# Binding the strand face of Marinitoga bS6

The residue that stands out in this site is a tryptophan on a β-strand: a broad aromatic surface with an arginine nearby and, on a neighbouring strand, a glutamate. The target is the small ribosomal subunit protein bS6 from an unclassified Marinitoga, a protein that helps assemble the ribosome's small subunit.

Target sequence: MKERIYEVMFIVSPELSEENRNNEVEKVKNWIEEKVGGEIQHWERWGMRKLAYRTHQGYTEGDYTWGIFKATPDKVNALDGLFRINSQNTFRWQVFRREDLEKAEKIKQKKVEENKEVVVEEPVNSEE

The binder is a 63-residue minibinder that meets this face mainly with its second and third helices.

Starting binder sequence: MDEEFKEALDELYEQLDYVKKNYSESEASMLFRIAFFSYLIAFGNYEYNQEVYSELIDYWNSN

Modelled complex:
Amino acid sequence: MKERIYEVMFIVSPELSEENRNNEVEKVKNWIEEKVGGEIQHWERWGMRKLAYRTHQGYTEGDYTWGIFKATPDKVNALDGLFRINSQNTFRWQVFRREDLEKAEKIKQKKVEENKEVVVEEPVNSEE
Amino acid sequence: MDEEFKEALDELYEQLDYVKKNYSESEASMLFRIAFFSYLIAFGNYEYNQEVYSELIDYWNSN
Repeated sequence: MKERIYEVMFIVSPELSEENRNNEVEKVKNWIEEKVGGEIQHWERWGMRKLAYRTHQGYTEGDYTWGIFKATPDKVNALDGLFRINSQNTFRWQVFRREDLEKAEKIKQKKVEENKEVVVEEPVNSEE
Repeated sequence: MDEEFKEALDELYEQLDYVKKNYSESEASMLFRIAFFSYLIAFGNYEYNQEVYSELIDYWNSN
């Protein structure tokens, strides 16, 4: 089964203390690694940021985290259920497939194969 | 696509252009995603979210 590249962004409740927000971020990371079996490629804590609009809960800010991971599509579906159960702590989330990153990786792999042939003959001219 | 959604999307495209021009790639990428996610909080439509995001990403990658 072919792995896909996914992007996740989620917002942790501003009502939680900084320590509890940190724990929530680690909890989500553990869901991806342990329950989804995903391989994290990028993980960035962006911190407390203003929202463009007030949420139904009345929040004007939230604690943002962003990541990129590889996983199989049959396992990624479990992540939405985990977020829904935990929605009081992580009140917004989105998981998007990044087909553009998948395509870019294929082009990079194809370029590496071509450069191996060129590098054998003219290594100084390699663009890598 | 309703009119509020379309108008917010047009504003987002203007923000993308500004941010890409005036910030480093890593900062611009972060600001772009924060803006889009704020948009989803306000105007999100689950039926369109992946397609809208894919189009935004294609636009971003083309500029």

The tryptophan is target Trp46 and the glutamate is target Glu7. Further along lie target Phe96, the arginines 92, 97 and 98, and a loop containing Ala52 and Tyr53. Structures and binding changes alike were computed, the changes being read from how favourably a predictive model judged each variant's interface; nothing was measured. Each variant was built on the parent sequence, the best design up to that point.

## Helix 2 over the central strands

The first variant combined leucine 40 to threonine with isoleucine 41 to alanine, both on binder helix 2. Leu40 had rested against target Gln94 and Phe96, and Ile41 against target Thr55 and Arg92. The pair was predicted to improve binding and became the parent sequence. Thr40 hydrogen-bonded to target Arg92 and Gln94, while Ala41 touched target Tyr53. A likely reason is that a small polar side chain suited these polar neighbours better than a greasy one.

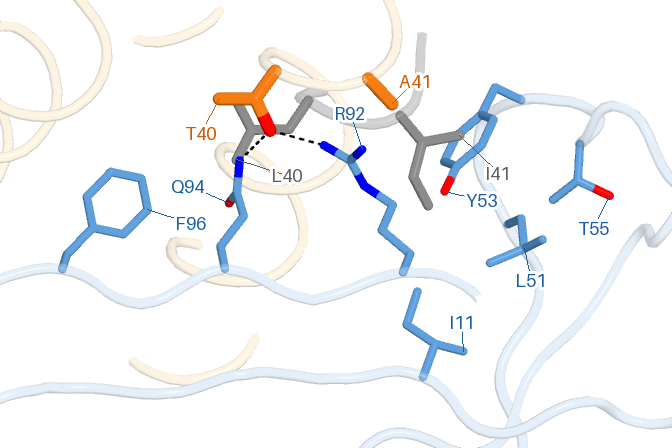
Close-up of isoleucine 41 to alanine and leucine 40 to threonine, old side chains gray and new ones orange, with target residues including Arg92, Gln94 and Phe96 in blue. Each close-up shows one of several predicted models, with close polar atoms joined by dashes; some don't hold up in repeat predictions, and the text doesn't count them.

Next came serine 26 to lysine and phenylalanine 37 to methionine. Ser26 had no lasting target contact; Phe37 sat among target Met9, Ile11, Arg92, Trp93 and Gln94. Binding was predicted to improve, and both substitutions were carried forward. Met37 kept all of those neighbours, as well as the hydrogen bond from its backbone to Arg92, and Lys26 came only loosely near target Glu44. Methionine's flexibility may have eased the fit, though the contacts hardly separate the two designs.

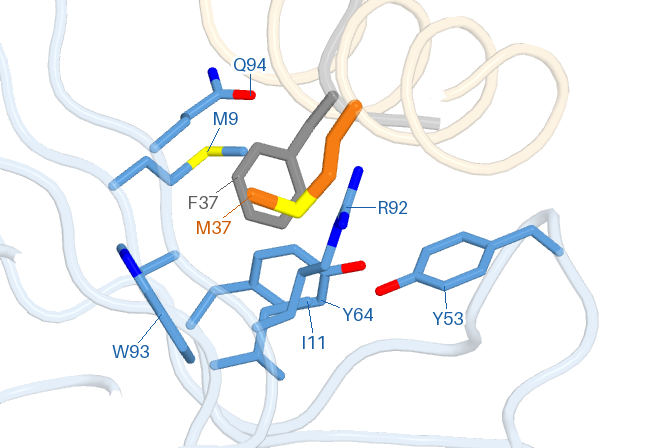
Close-up of phenylalanine 37 to methionine, with target residues including Met9, Arg92, Trp93 and Gln94.

The third variant changed arginine 33 to asparagine and methionine 37 to tyrosine. Arg33 had formed a salt bridge with target Glu7 and lain against target Met9 and Trp46, although close to the like-charged Arg98. Met37 held the central position just described. The variant was predicted to impair binding severely, and the parent sequence stayed. The model gave no reliable placement, so new contacts cannot be read. Asparagine carries no charge to pair with Glu7, which may be part of the cause.

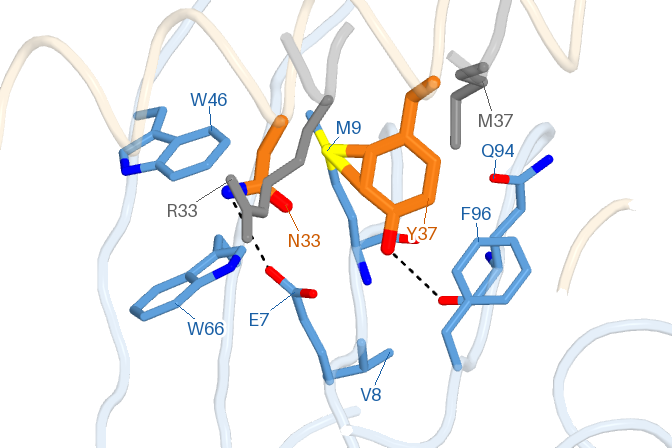
Close-up of methionine 37 to tyrosine and arginine 33 to asparagine, with target residues including Glu7, Met9, Trp46 and Phe96.

## Around target Glu7 and Trp46

Serine 38 to aspartate was then paired with tyrosine 53 to histidine. Ser38, on helix 2, had touched target Ala52 and Tyr53; the binder's own Tyr53, on helix 3, had hydrogen-bonded to target Glu7 and lain against it and Phe96. This variant was predicted to impair binding, plainly but not drastically, and was set aside. Asp38 gained a salt bridge with target Arg92 and a hydrogen bond to the Ala52 backbone. His53 kept its hydrogen bond to Glu7 but lost the packing against it. The gains at position 38 make the result hard to explain from contacts alone.

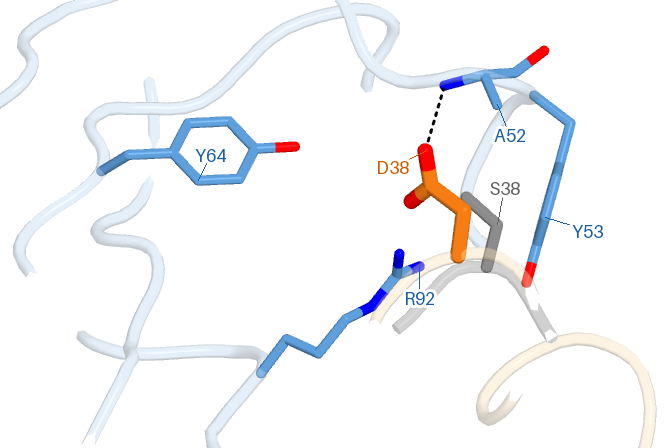
Close-up of serine 38 to aspartate, with target residues Ala52, Tyr53, Tyr64 and Arg92.

Methionine 30 to leucine and arginine 33 to histidine followed. Met30 had covered target Trp46 and Arg49, while Arg33 still bridged to Glu7. Binding was predicted to be strongly impaired, so the parent sequence was kept. Leu30 touched the same two residues as before. His33 also kept its neighbours and hydrogen-bonded to Glu7, but the salt bridge was gone. Histidine is usually mostly uncharged at neutral pH, so a weaker charge pairing is a reasonable inference.

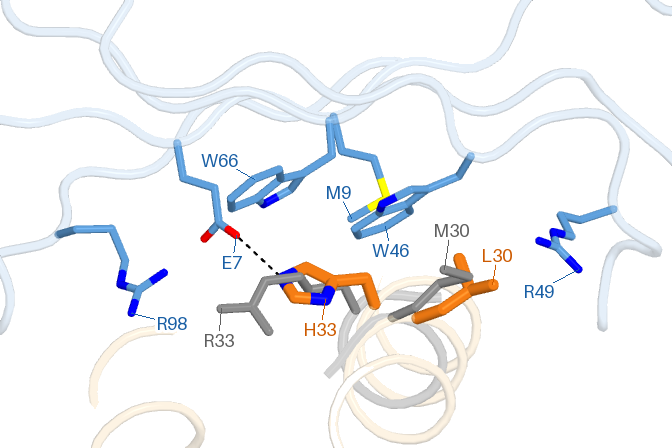
Close-up of arginine 33 to histidine and methionine 30 to leucine, with target residues including Glu7, Trp46 and Arg49.

Another variant joined arginine 33 to asparagine with glutamine 50 to aspartate. Gln50, on helix 3, had lain against target Phe96 and Arg97, its side chain hydrogen-bonding to the Arg97 backbone. The prediction was again of badly impaired binding, and neither substitution was kept. No dependable pose emerged. Loss of the positive charge facing Glu7 may have contributed, but the share due to Asp50 is unknown.

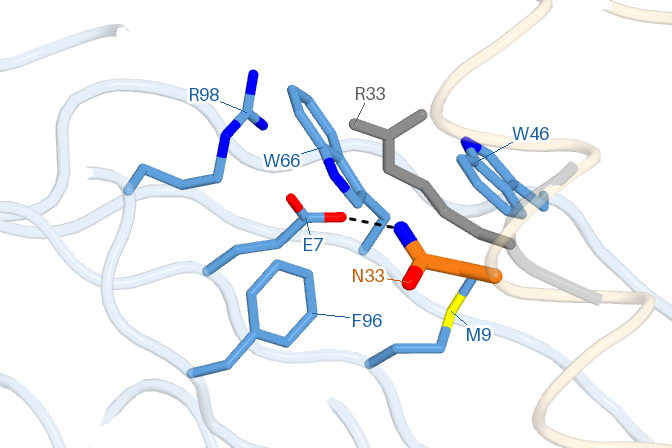
Close-up of arginine 33 to asparagine, with target residues including Glu7, Met9, Trp46 and Arg98.

Four substitutions came next: lysine 26 to arginine, glutamate 27 to valine, arginine 33 to alanine and alanine 41 to methionine. Lys26 had only grazed target Glu44, Glu27 had formed a salt bridge with target Arg49, and Ala41 had sat at the margin of Arg92. Together they were predicted to impair binding severely, leaving the parent sequence unchanged. The model could not place this variant with confidence either. Alanine is too short and uncharged to replace Arg33's pairing with Glu7, a plausible factor among the four.

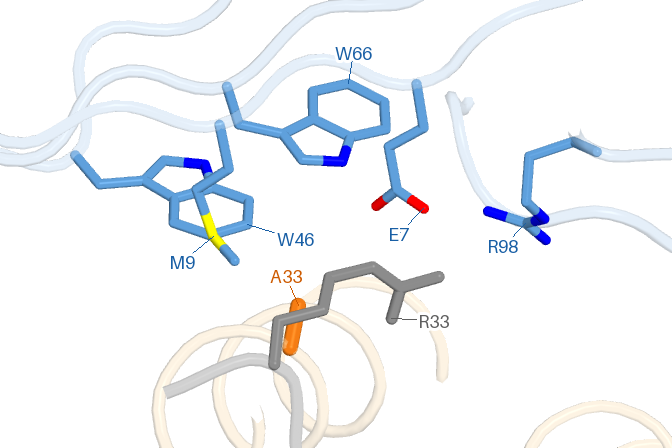
Close-up of arginine 33 to alanine, with target residues including Glu7, Met9, Trp46 and Arg98.

Glutamate 27 to asparagine was tried with arginine 33 to tyrosine, altering both salt-bridging residues, the one to Arg49 and the one to Glu7. A large predicted loss of binding followed, and the parent sequence remained. Tyr33 was well surrounded, touching Glu7, Met9, Trp46 and Trp66 and hydrogen-bonding to Arg98, while Asn27 reached nothing lasting. Since Tyr33 filled the space, missing charge is a likelier explanation than missing bulk.

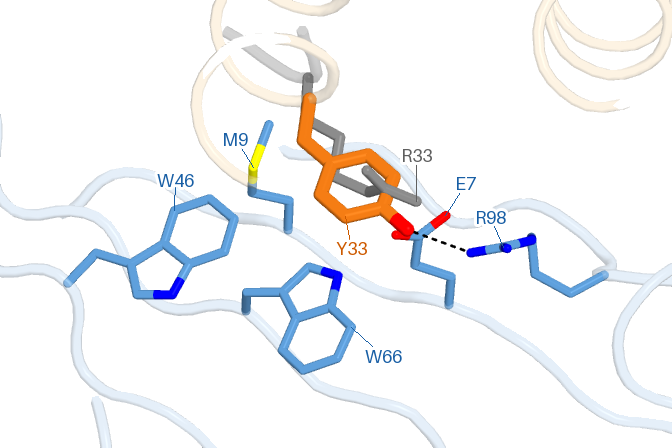
Close-up of arginine 33 to tyrosine, with target residues including Glu7, Trp46, Trp66 and Arg98.

## The Ala52–Tyr53 loop and Phe96

The next variant carried serine 38 to glutamate, tyrosine 46 to lysine and asparagine 49 to glutamate. Ser38 had touched the target's Ala52 and Tyr53, Tyr46 in a binder loop had touched nothing lasting, and Asn49 on helix 3 had rested on target Phe96. It was predicted to improve binding, and all three became part of the parent sequence. Glu38 kept its neighbours and hydrogen-bonded to the Ala52 backbone; Glu49 stayed on Phe96, and Lys46 made no lasting contact. The added hydrogen bond may have helped, but the three effects were not separated.

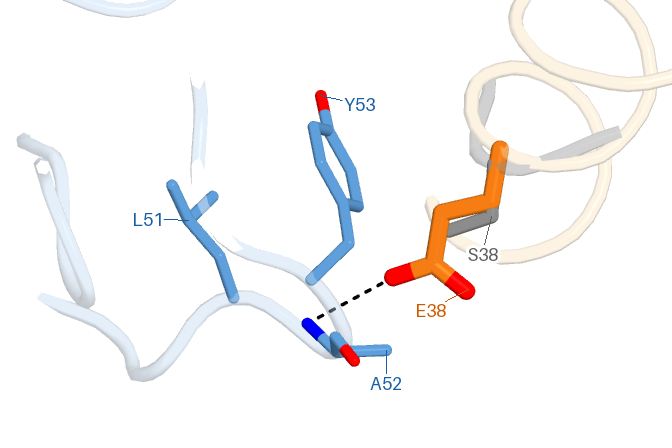
Close-up of serine 38 to glutamate, with target residues Leu51, Ala52 and Tyr53.

Arginine 33 to tyrosine, methionine 37 to tyrosine, glutamine 50 to methionine and tyrosine 53 to lysine were then combined. The old residues had contacted Glu7, the central strands, the Arg97 backbone and Phe96, respectively, with binder Tyr53 also reaching Glu7. Binding was predicted to be greatly impaired, so none was carried forward. The pose was too uncertain to interpret. With so many contact residues replaced at once, no single cause can be named.

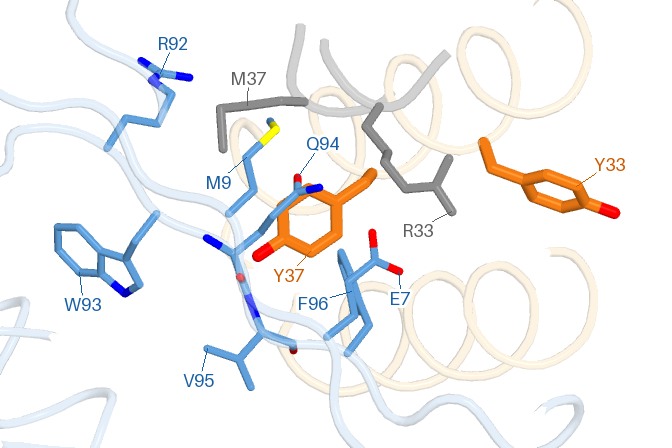
Close-up of methionine 37 to tyrosine and arginine 33 to tyrosine, the variant laid onto the earlier design's pose, with target residues including Glu7, Arg92 and Phe96.

Phenylalanine 36 to valine was paired with glutamate 38 to methionine. Phe36 had lain against target Phe96, and Glu38 had held the Ala52 backbone. The pair was predicted to impair binding by a wide margin, and the parent sequence stood. Val36 no longer reached the target, probably because it is smaller. Met38 still touched Ala52 and Tyr53 but lost the hydrogen bond, and the bridge between binder Glu27 and target Arg49 also disappeared.

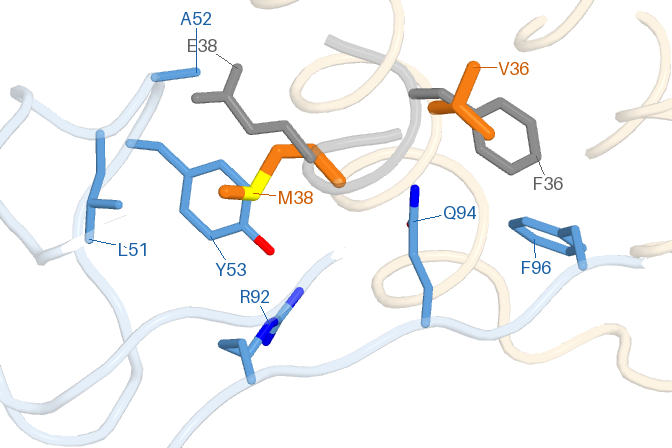
Close-up of glutamate 38 to methionine and phenylalanine 36 to valine, with target residues including Ala52, Tyr53 and Phe96.

## Arg49 and the outer helix surfaces

Glutamate 11 to lysine, glutamate 27 to lysine and tyrosine 39 to phenylalanine were made together. Only Glu27 had met the target, through its salt bridge with Arg49. The variant was predicted to improve binding, and its three substitutions joined the parent sequence. None of the new side chains made a lasting target contact, and the Arg49 bridge was lost. The contacts therefore offer no explanation, though they suggest that this bridge was dispensable.

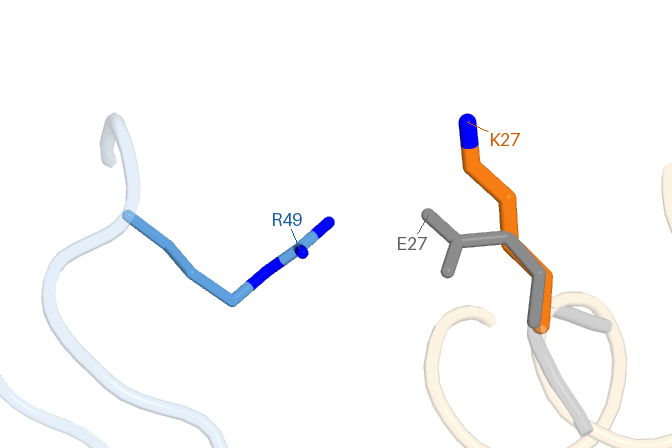
Close-up of glutamate 27 to lysine, with target residue Arg49.

Glutamate 14 to arginine, glutamine 15 to lysine, leucine 16 to isoleucine and glutamate 55 to glycine came next, three on helix 1 and one on helix 3. None of the old residues touched the target. Binding was predicted to improve, and all four were carried forward. The new residues made no target contacts either. Elsewhere, binder Ile34 now met Trp46 and Thr40 regained its hydrogen bond to Gln94, but how the substitutions led there is unclear.

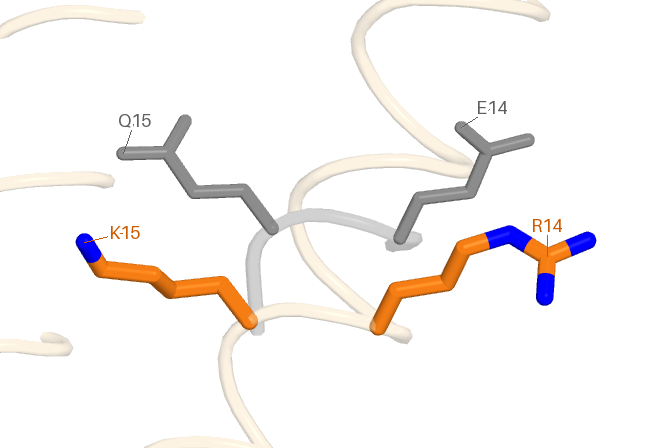
Close-up of glutamate 14 to arginine and glutamine 15 to lysine, with no target residue close enough to be drawn.

## Across helices 2 and 3

Lysine 26 to histidine, phenylalanine 36 to glutamine, methionine 37 to tyrosine and glutamate 38 to tyrosine altered one side of helix 2. Lys26 lay near Glu44, Phe36 on Phe96, Met37 among the central strands, and Glu38 beside the target's Ala52 and Tyr53. The result was a large predicted impairment, and the parent sequence held. No trustworthy placement was produced. Exchanging greasy Phe36 for polar glutamine may have weakened the aromatic contact, among other possible causes.

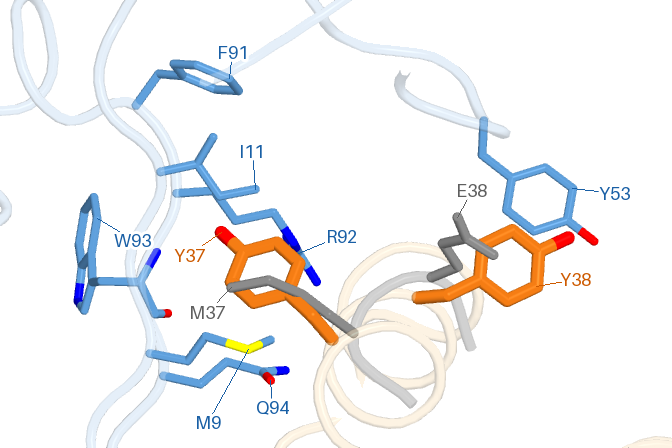
Close-up of methionine 37 to tyrosine and glutamate 38 to tyrosine, the variant laid onto the earlier design's pose, with target residues including Met9, Tyr53, Arg92 and Trp93.

Glutamate 38 to arginine, glutamate 49 to lysine and asparagine 61 to glutamine were tested jointly. Glu49 had rested on Phe96, and Asn61, near the end of helix 3, had hydrogen-bonded to target Asp100. Predicted binding was severely impaired, and the substitutions were dropped. The interface could not be modelled confidently. Two acids had become bases on a face rich in target arginines, so repulsion is a possible reason.

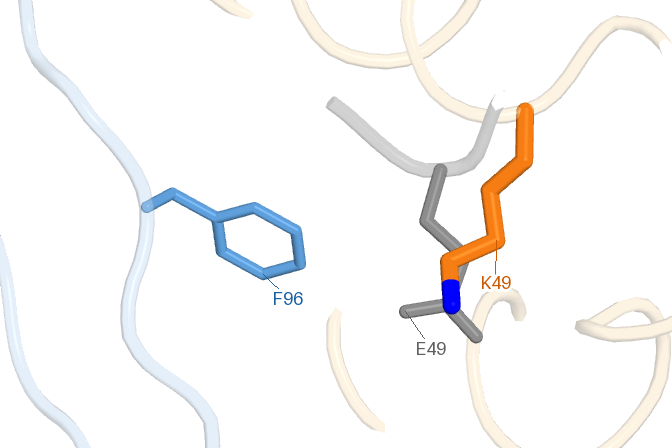
Close-up of glutamate 49 to lysine, the variant laid onto the earlier design's pose, with target residue Phe96.

Threonine 40 to tyrosine, glutamate 49 to valine, serine 54 to tyrosine and isoleucine 57 to glutamine formed the next variant. Thr40 had hydrogen-bonded to Arg92 and Gln94, Glu49 had lain on Phe96, Ser54 had skimmed Arg97, and Ile57 had touched Arg98 and Asp100. It was predicted to impair binding heavily and was not kept. Tyr40 covered Gln94 and Phe96 without the hydrogen bonds, Val49 lost Phe96, Tyr54 met target Glu99, and Gln57 kept its neighbours. Arg33's packing on Glu7 and Met9 also went, perhaps because bulky Tyr40 disturbed the fit.

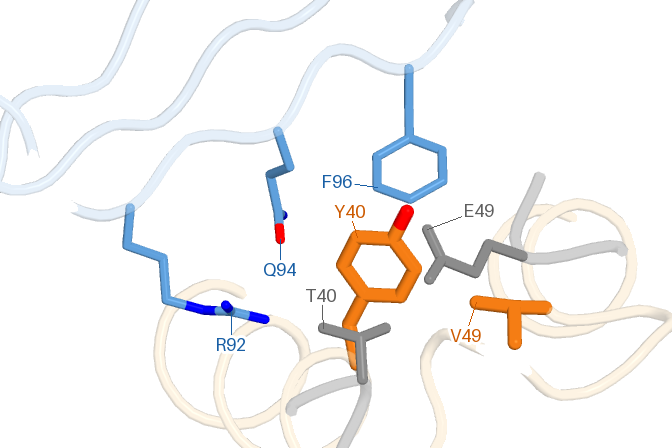
Close-up of threonine 40 to tyrosine and glutamate 49 to valine, with target residues Arg92, Gln94 and Phe96.

Arginine 33 to glutamate was combined with lysine 46 to asparagine. Arg33 still bridged to Glu7, whereas Lys46 stood near the like-charged target Arg84. Binding was predicted to be profoundly impaired, and the parent sequence was retained. Glu33 faced Glu7 with the same negative charge, a likely source of repulsion, and kept only Trp46 as a packing partner. Asn46 made no lasting contact.

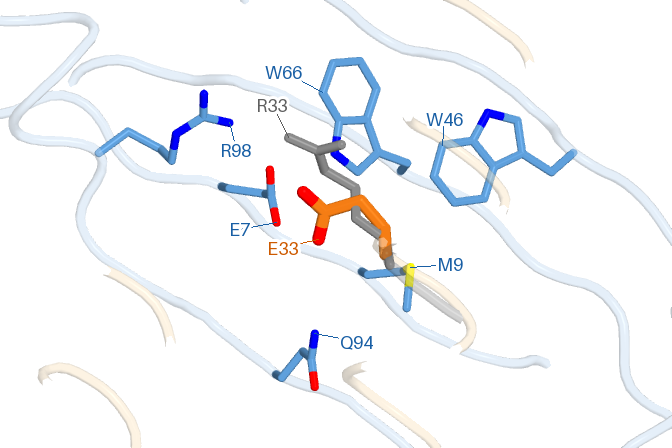
Close-up of arginine 33 to glutamate, with target residues including Glu7, Trp46 and Arg98.

## The resulting design

The best design overall was the parent sequence that included the helix 1 changes and glycine 55. It was predicted to bind far better than the starting design.

Final binder sequence: MDEEFKEALDKLYRKIDYVKKNYSEKKASMLFRIAFMEFTAAFGNKEYEQEVYSGLIDYWNSN

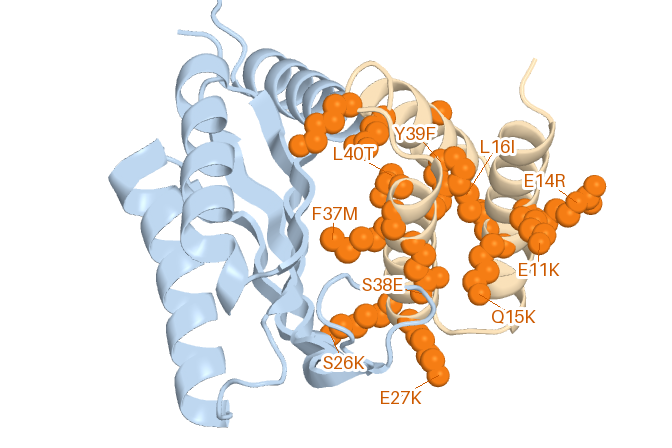
The whole final complex, target pale blue and binder pale orange, with side chains that differ from the start shown as orange spheres.

## What this target wants from a binder

The predictions favor a long, positively charged side chain at binder position 33, set between target Glu7 and Trp46. Asparagine, histidine, alanine, tyrosine and glutamate all appeared there in heavily impaired variants, always with other substitutions, so the case is strong but not isolated. Beside it, position 37 favors flexible, greasy methionine; phenylalanine was workable, while tyrosine appeared only in failing combinations.

At position 36, a large aromatic for target Phe96 looks preferable to valine or glutamine. Position 40 favors small, polar threonine over leucine or tyrosine. Position 38 favors glutamate near the target's Ala52–Tyr53 loop, and the poorer result with aspartate warns that acidity alone may not suffice. At position 49, glutamate is favored over lysine or valine. These preferences, too, come from combined substitutions.

On helix 3, keeping Gln50, Tyr53, Ile57 and Asn61 is the cautious choice, since their replacements appeared only in impaired variants. Positions away from the target, chiefly on helix 1, tolerated change and may even help, for reasons the contacts do not show. Above all, the predictions advise against removing the positive charge opposite Glu7, placing another acid there, or trading several contact residues at once.